The surface this binder covers on the Holliday junction resolvase RuvX, from Gammaproteobacteria, is mostly one face of a helix and the loops beside it. It offers a hydrophobic patch bordered by charged side chains. The 66-residue minibinder lays its first two helices across that patch.

Target sequence: MNKAQVVICFDYGTSKIGVCVGETVTGSANLLDVIDNDRFLADSLKIIFLEWRPDLCIVGEPESPSEDFKKGKKSFVNLIKTEFNLPIEYADETLSSQTVPKETSKHLLDSYSAKIIFEGWFNKK

Starting binder: QETQEEQERRMAERMERVLDAALEIIEADPGSERAKFAARVLERFRAGRDEREEEEFLRRLRERLQ

Folding the sequences together gives this model.
């Protein structure tokens, strides 16, 4: 295979992080449980990365983020690179025009945002 | 085009990897907050399975806890 086939997209937040697994062959995406951005973050990522064994992580780029958001996201990205040795690409979050399906559970709303991030990234390839 | 057998094999492999990862955390310091967290992750993983997958998950978990 000449390119990433399994990607994990993150909608980073200072309290919660939405997560979606995407497959680049089909362009399909699966919502994963939202993870808490707390002291167990590295354990959460370890389990997710071992389960799915992604080739690439994609992190959303919102417009006009606060300084606290930027610092936290940088730390999150560094954790992925240094502890898990996974490459990072960034995706623009301003392309989101999709509506959330009515069946989406409230606790998965942030992960639906990560799916939108995947779809935006995938459609620009 | 993945066959049903291939899909079942991939799910079983993912299940084993989740069990390995979570149990490693639990066994490193049983009773700790990290262990309680990993146990909650296993429970959420189990709850997301269909009935047949859940039965297989519980069988594998019991074997590991022996």
């Amino acid at each position: 295979m000449n390119k990433a086939q399994v990607v994990i997209c993150f909608d980073y937040g200072t309290s919660k992080i939405g997560v979606c697994v995407g497959e680049t062959v089909t362009g399909s995406a699966n919502l994963l449980d939202v993870i808490d951005n707390d002291r167990f973050l590295a354990d959460s990522l370890k389990i997710i990365f071992l389960e799915w064994r992604p080739d690439l992580c994609i992190v959303g780029e919102p417009e006009s983020p606060s300084e606290d958001f930027k610092k936290g996201k940088k730390s999150f990205v560094n954790l992925i690179k240094t502890e898990f040795n996974l490459p990072i690409e960034y995706a623009d979050e301003t392309l989101s025009s999709q509506t959330v399906p009515k069946e989406t559970s409230k606790h998965l709303l942030d992960s639906y945002s990560a799916k939108i991030i995947f779809e935006g990234w995938f459609n620009k390839k | 085009q993945e066959t049903q057998e291939e899909q079942e094999r991939r799910m079983a492999e993912r299940m084993e990897r989740v069990l390995d990862a979570a149990l490693e955390i639990i066994e490193a310091d049983p009773g700790s907050e990290r262990a309680k967290f990993a146990a909650r992750v296993l429970e959420r993983f189990r709850a997301g399975r269909d009935e047949r997958e859940e039965e297989e998950f519980l069988r594998r978990l019991r074997e590991r806890l022996q």

All structures and effects described here are computed predictions, and real binding may differ. Each variant is compared with the baseline, meaning the best design so far.

## Variant 1: p.Glu55Arg

The p.Glu55Arg variant, set against the starting design, is predicted to be a stronger binder of RuvX. Position 55 sits in the binder's third helix, where neither glutamate nor arginine keeps a lasting contact with the target. The contacts don't explain the gain, but Arg55 joins the baseline.

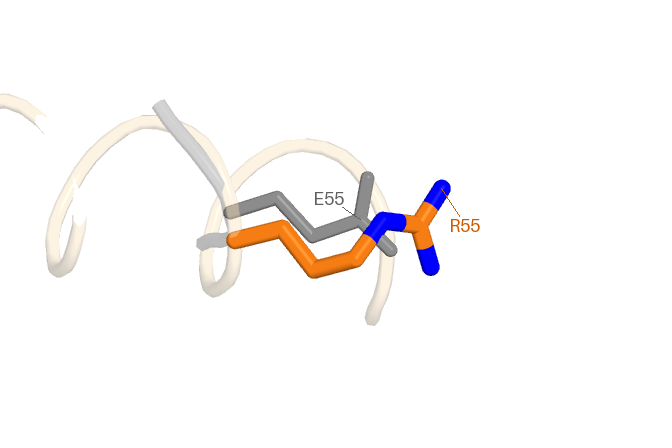
The p.Glu55Arg site, with the old side chain gray and the new one orange; target residues, blue in other close-ups, are too distant to draw. Throughout, dashed lines are the polar contacts of just the one model drawn; the text counts only contacts that most of the models share.

## Variant 2: p.Arg14Gln

Compared with the baseline, p.Arg14Gln produces far looser predicted binding. Arg14, in the binder's first helix, rests against target Glu51 and Trp52 and forms a salt bridge with that glutamate. Glutamine is shorter and neutral, so it probably cannot fill the same role, and the variant has no reliable placement on RuvX.

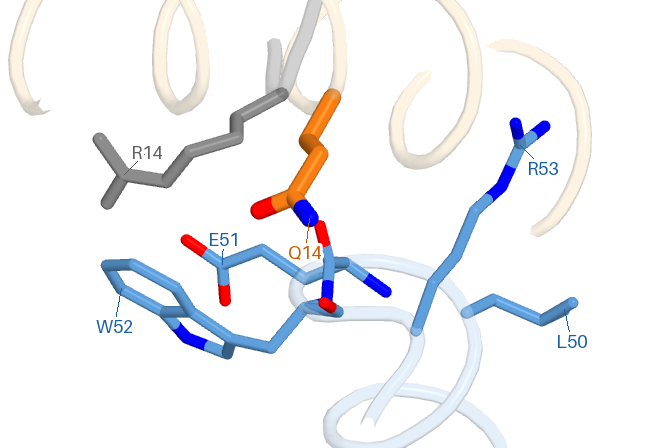
The p.Arg14Gln variant on the baseline pose, near target Glu51 and Trp52.

## Variant 3: p.Glu33Gln

All told, the p.Glu33Gln variant is expected to bind much more weakly. Glu33, in the binder's second helix, lies against target Phe40. Glutamine keeps nearly the same shape without the charge, yet the docking becomes uncertain. The charge may matter, though this contact doesn't show why.

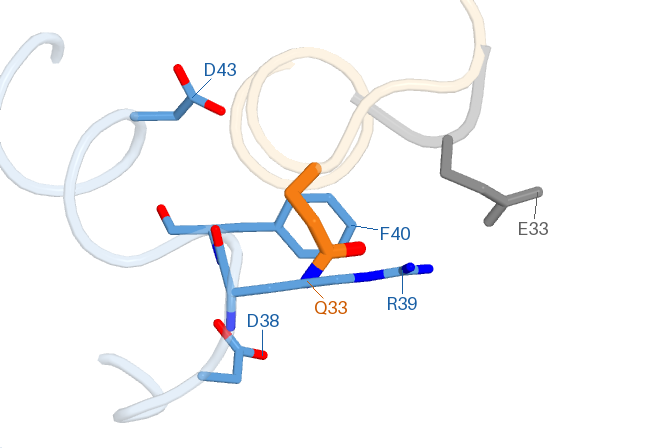
The p.Glu33Gln variant on the baseline pose, near target Arg39 and Phe40.

## Variant 4: p.Glu24Ala

The p.Glu24Ala variant is modelled as a far weaker binder than the baseline. Glu24 reaches from the binder's first helix to form a salt bridge with target Lys46. Alanine has neither the charge nor the length for that pairing, which may be why no convincing complex emerges.

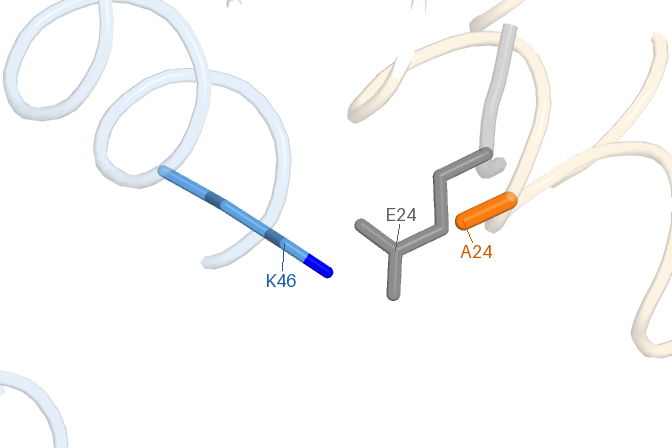
The p.Glu24Ala substitution beside target Lys46.

## Variant 5: p.Phe37Ile

Introducing p.Phe37Ile produces much looser computed binding. The ring of Phe37, in the binder's second helix, covers target Phe40, Asp43 and Ser44. With isoleucine, the binder's position is in doubt. Both side chains are hydrophobic, so a flat ring probably fits here in a way a branched chain cannot.

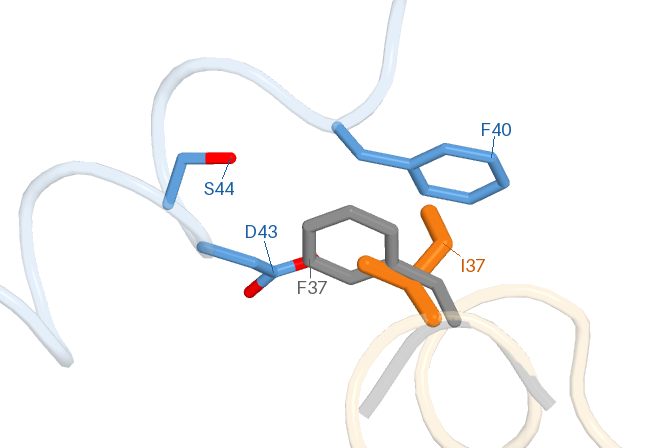
The p.Phe37Ile variant on the baseline pose, with target Phe40, Asp43 and Ser44.

## Variant 6: p.Phe45Tyr

Overall, the p.Phe45Tyr variant is predicted to bind more strongly. Either ring at this second-helix position only grazes target Glu51, while binder Arg14 loses its salt bridge to that residue but stays packed against it. A hydroxyl might suit this polar edge, though the contacts give no clear explanation. Tyr45 is carried forward with Arg55.

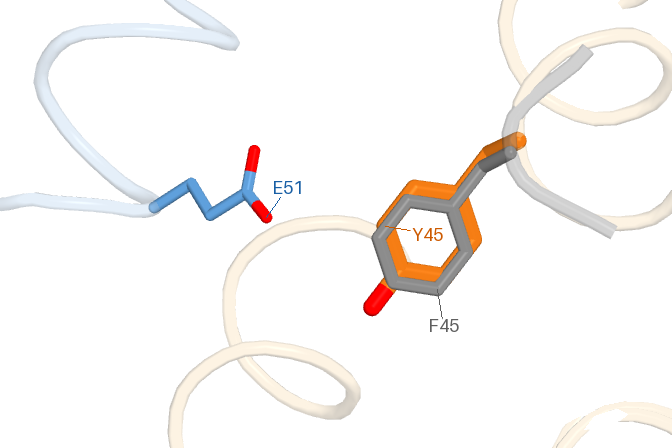
The p.Phe45Tyr substitution beside target Glu51.

## Variant 7: p.Ala21Pro

Set against the new baseline, p.Ala21Pro is a far weaker binder in the prediction. Binder Ala21 nestles against target Ile47 and Leu50, the hydrophobic middle of the site. Proline lacks the backbone hydrogen that helical bonding needs and probably distorts the first helix here. No dependable binding arrangement is found.

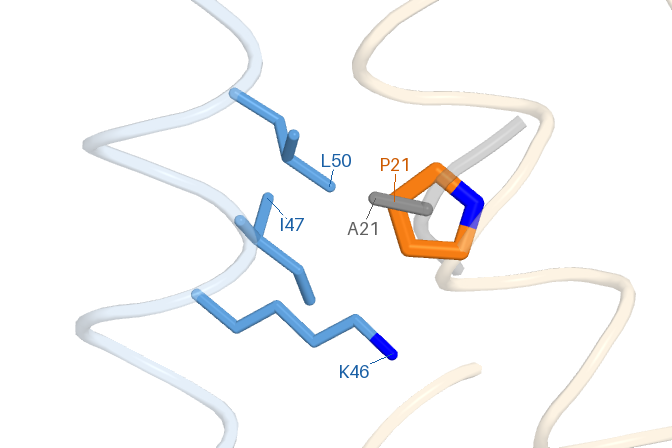
The p.Ala21Pro substitution with target Lys46, Ile47 and Leu50.

## Variant 8: p.Arg14Leu

Relative to the baseline, p.Arg14Leu produces far looser modelled binding. Binder Arg14 still leans on target Glu51 and Trp52, whereas leucine leaves the complex unresolved. The salt bridge is already absent from this baseline, which suggests that arginine's reach or flat, charged tip matters even without it.

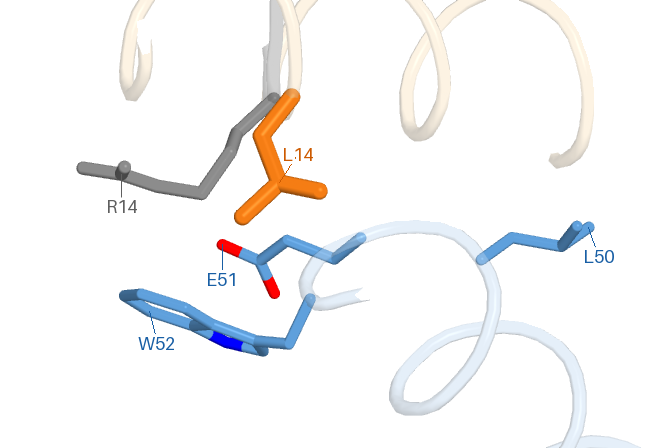
The p.Arg14Leu variant on the baseline pose, with target Leu50, Glu51 and Trp52.

## Variant 9: p.Phe37Tyr

On balance, the p.Phe37Tyr variant is expected to bind more weakly. Tyrosine keeps phenylalanine's contacts with target Phe40, Asp43 and Ser44, and adds a hydrogen bond to the serine. An extra bond need not be a net gain: accommodating the longer side chain may cost more than the bond returns.

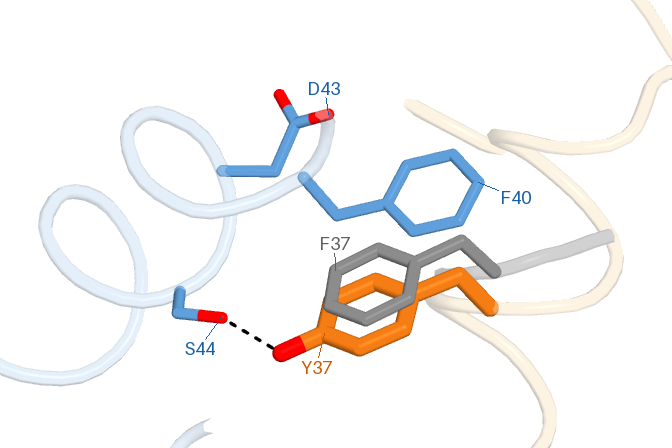
The p.Phe37Tyr substitution with target Phe40, Asp43 and Ser44.

## Variant 10: p.Ala22Phe

The p.Ala22Phe variant is computed to be a much weaker binder than the baseline. Ala22, in the binder's first helix, just brushes target Ile47. With phenylalanine there, the binder finds no clear seat. The large ring plausibly crowds either the interface or the binder's own helices.

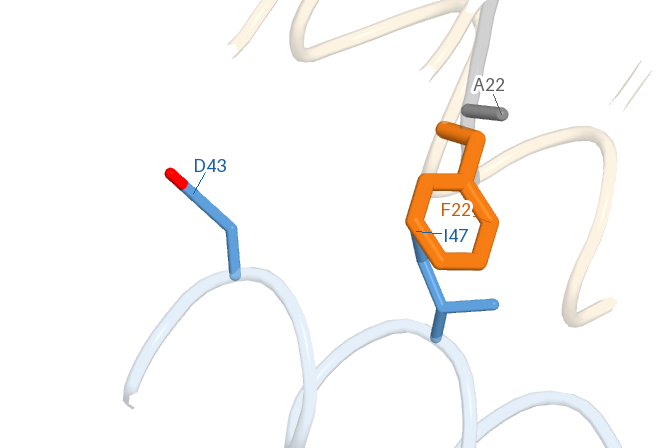
The p.Ala22Phe variant on the baseline pose, with target Asp43 and Ile47.

## Variant 11: p.Arg17Ala

In the binder, p.Arg17Ala produces far looser predicted binding. From the first helix, Arg17 lies along target Leu50, Glu51 and Arg53 and hydrogen-bonds to the backbone of the first two. Alanine cannot supply those side-chain bonds, and its complex is uncertain. Arginine's contacts apparently outweigh any repulsion from target Arg53.

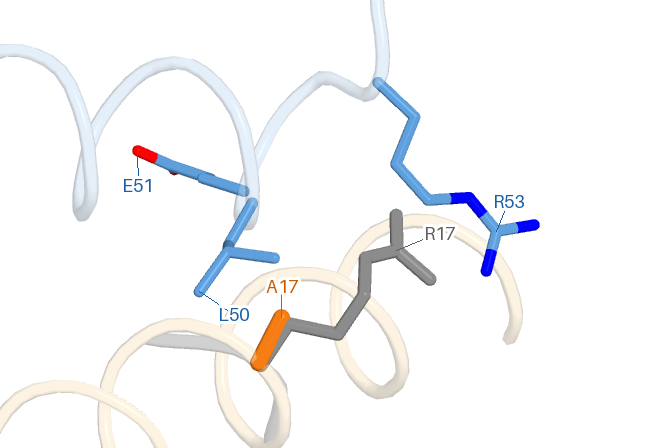
The p.Arg17Ala variant on the baseline pose, with target Leu50, Glu51 and Arg53.

## Variant 12: p.Glu24Arg

All told, the p.Glu24Arg variant is modelled to bind far more weakly. The binder's salt-bridge partner for target Lys46 becomes a like charge, and no trustworthy docking remains. Together with the alanine result, this points to a need for negative charge at position 24.

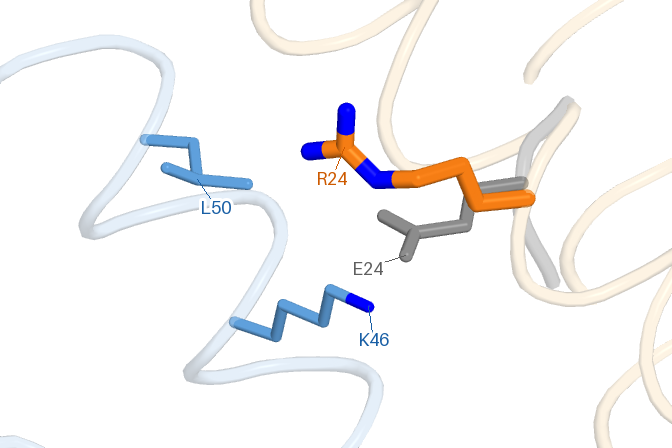
The p.Glu24Arg variant on the baseline pose, with target Lys46 and Leu50.

## Variant 13: p.Arg14Tyr

Against the baseline, p.Arg14Tyr is predicted to be a much weaker binder. An aromatic ring could in principle take over arginine's packing against target Glu51 and Trp52, but the variant cannot be placed with any certainty. Bulk and a flat surface alone seem insufficient here.

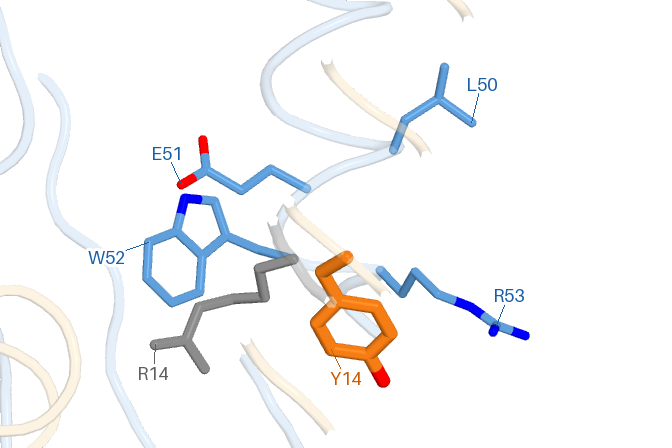
The p.Arg14Tyr substitution with target Leu50, Glu51, Trp52 and Arg53.

## Variant 14: p.Arg17Glu

The p.Arg17Glu substitution produces much looser computed binding than the baseline. Glutamate might attract target Arg53, but it touches only target Leu50 and cannot donate arginine's hydrogen bonds to the backbone.

The binder also shifts. Its Arg14 leaves target Trp52 for the like-charged Arg53, its Val18 meets target Leu50, and its Ala21 lifts off target Ile47 and Leu50. This suggests that Arg17 helps keep the whole first helix aligned.

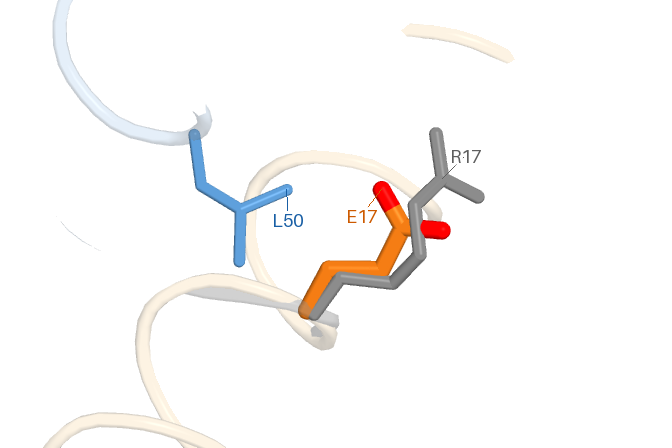
The p.Arg17Glu site by target Leu50, with the old binder laid onto the new pose.

## Variant 15: p.Phe37His

Overall, the p.Phe37His variant is expected to bind more strongly. Histidine keeps a ring against target Phe40 and Ser44, gives up contact with target Asp43, and hydrogen-bonds to the serine. Tyrosine also bonds there and fares worse, so the advantage probably lies in doing so from a compact ring. His37 enters the baseline.

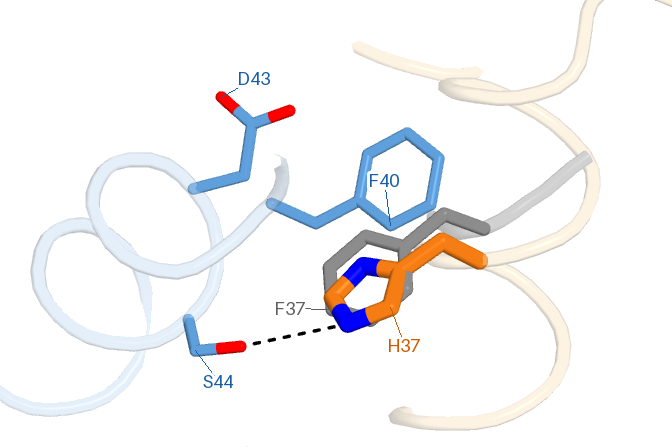
The p.Phe37His substitution with target Phe40, Asp43 and Ser44.

## Variant 16: p.Arg34Glu

The p.Arg34Glu variant, set against this baseline, is a weaker binder by prediction. Arg34, in the binder's second helix, touches target Phe40 and forms a salt bridge with target Asp43. Glutamate keeps the packing but loses the bridge, so charge pairing is the likely difference.

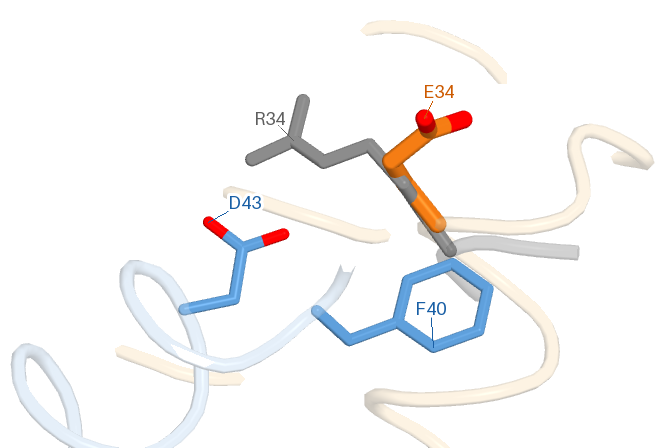
The p.Arg34Glu substitution with target Phe40 and Asp43.

## Variant 17: p.Arg17Trp

Compared with the baseline, p.Arg17Trp produces looser modelled binding. Tryptophan still lies against target Glu51 and Arg53, but loses target Leu50 and the backbone hydrogen bonds. A baseline salt bridge between binder Arg10 and target Glu23 also disappears. The retained packing may explain why the setback is milder than with alanine or glutamate.

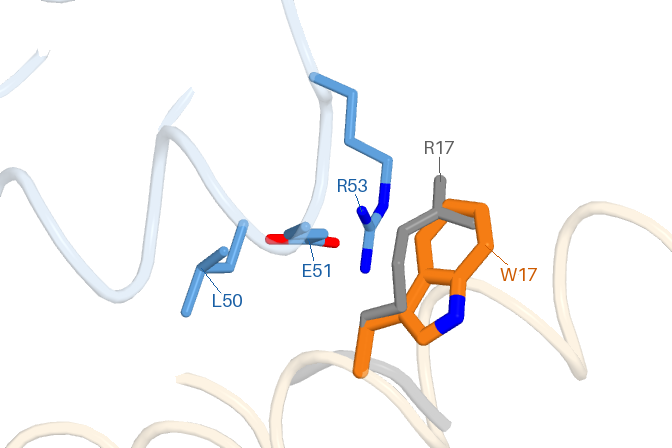
The p.Arg17Trp substitution with target Leu50, Glu51 and Arg53.

## Variant 18: p.Arg14Ile

The p.Arg14Ile variant is predicted to bind far more weakly. A short, branched hydrophobic chain replaces the arginine lying across target Glu51 and Trp52, leaving no well-defined complex. As with glutamine, leucine and tyrosine, the missing ingredient is probably length combined with positive charge.

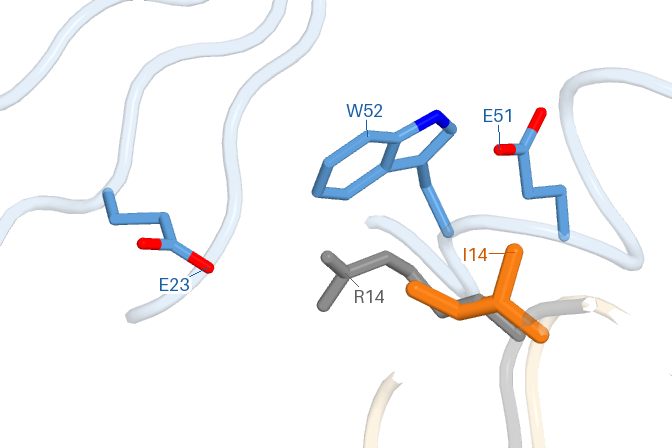
The p.Arg14Ile variant on the baseline pose, with target Glu23, Glu51 and Trp52.

## The resulting design

The best design combines p.Phe37His, p.Phe45Tyr and p.Glu55Arg. It is predicted to bind far better than the starting binder, and its interface is modelled with confidence.

Final binder: QETQEEQERRMAERMERVLDAALEIIEADPGSERAKHAARVLERYRAGRDEREEREFLRRLRERLQ

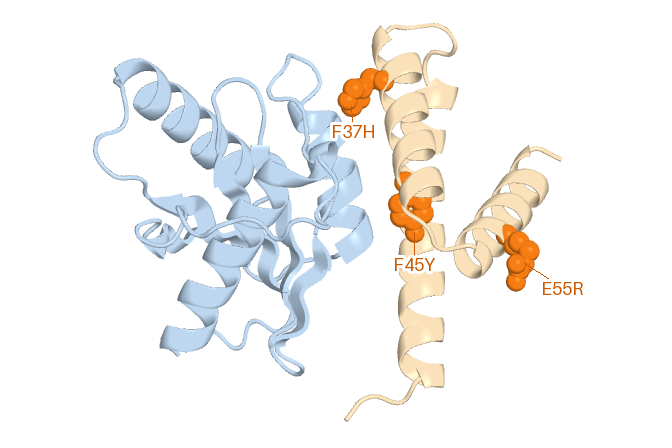
The final complex, with RuvX pale blue, the binder pale orange and the substituted side chains as orange spheres.

## What RuvX wants from a binder

The predictions favor a snug hydrophobic center with well-matched polar edges. Binder Ala21, Ile25 and Val41 cover target Ile47, with Ala21 also meeting target Leu50. Alanine is preferred over proline at binder position 21 and over bulky phenylalanine at 22.

At one end of the site, they favor arginine at binder positions 14 and 17, the former lying on target Glu51 and Trp52 and the latter bonding to the target backbone. Every replacement tried at either position lowers predicted binding. Further along, they favor a negative charge at binder position 24 facing target Lys46, a positive one at 34 facing target Asp43, and glutamate over glutamine at 33.

Binder position 37 does best with a compact ring that can hydrogen-bond to target Ser44, while binder Tyr45 and Arg55 help for reasons the contacts leave open. The changes to avoid, by these predictions, are removing or reversing the interface charges, bending or crowding the first helix, and trading the ring at 37 for a branched side chain.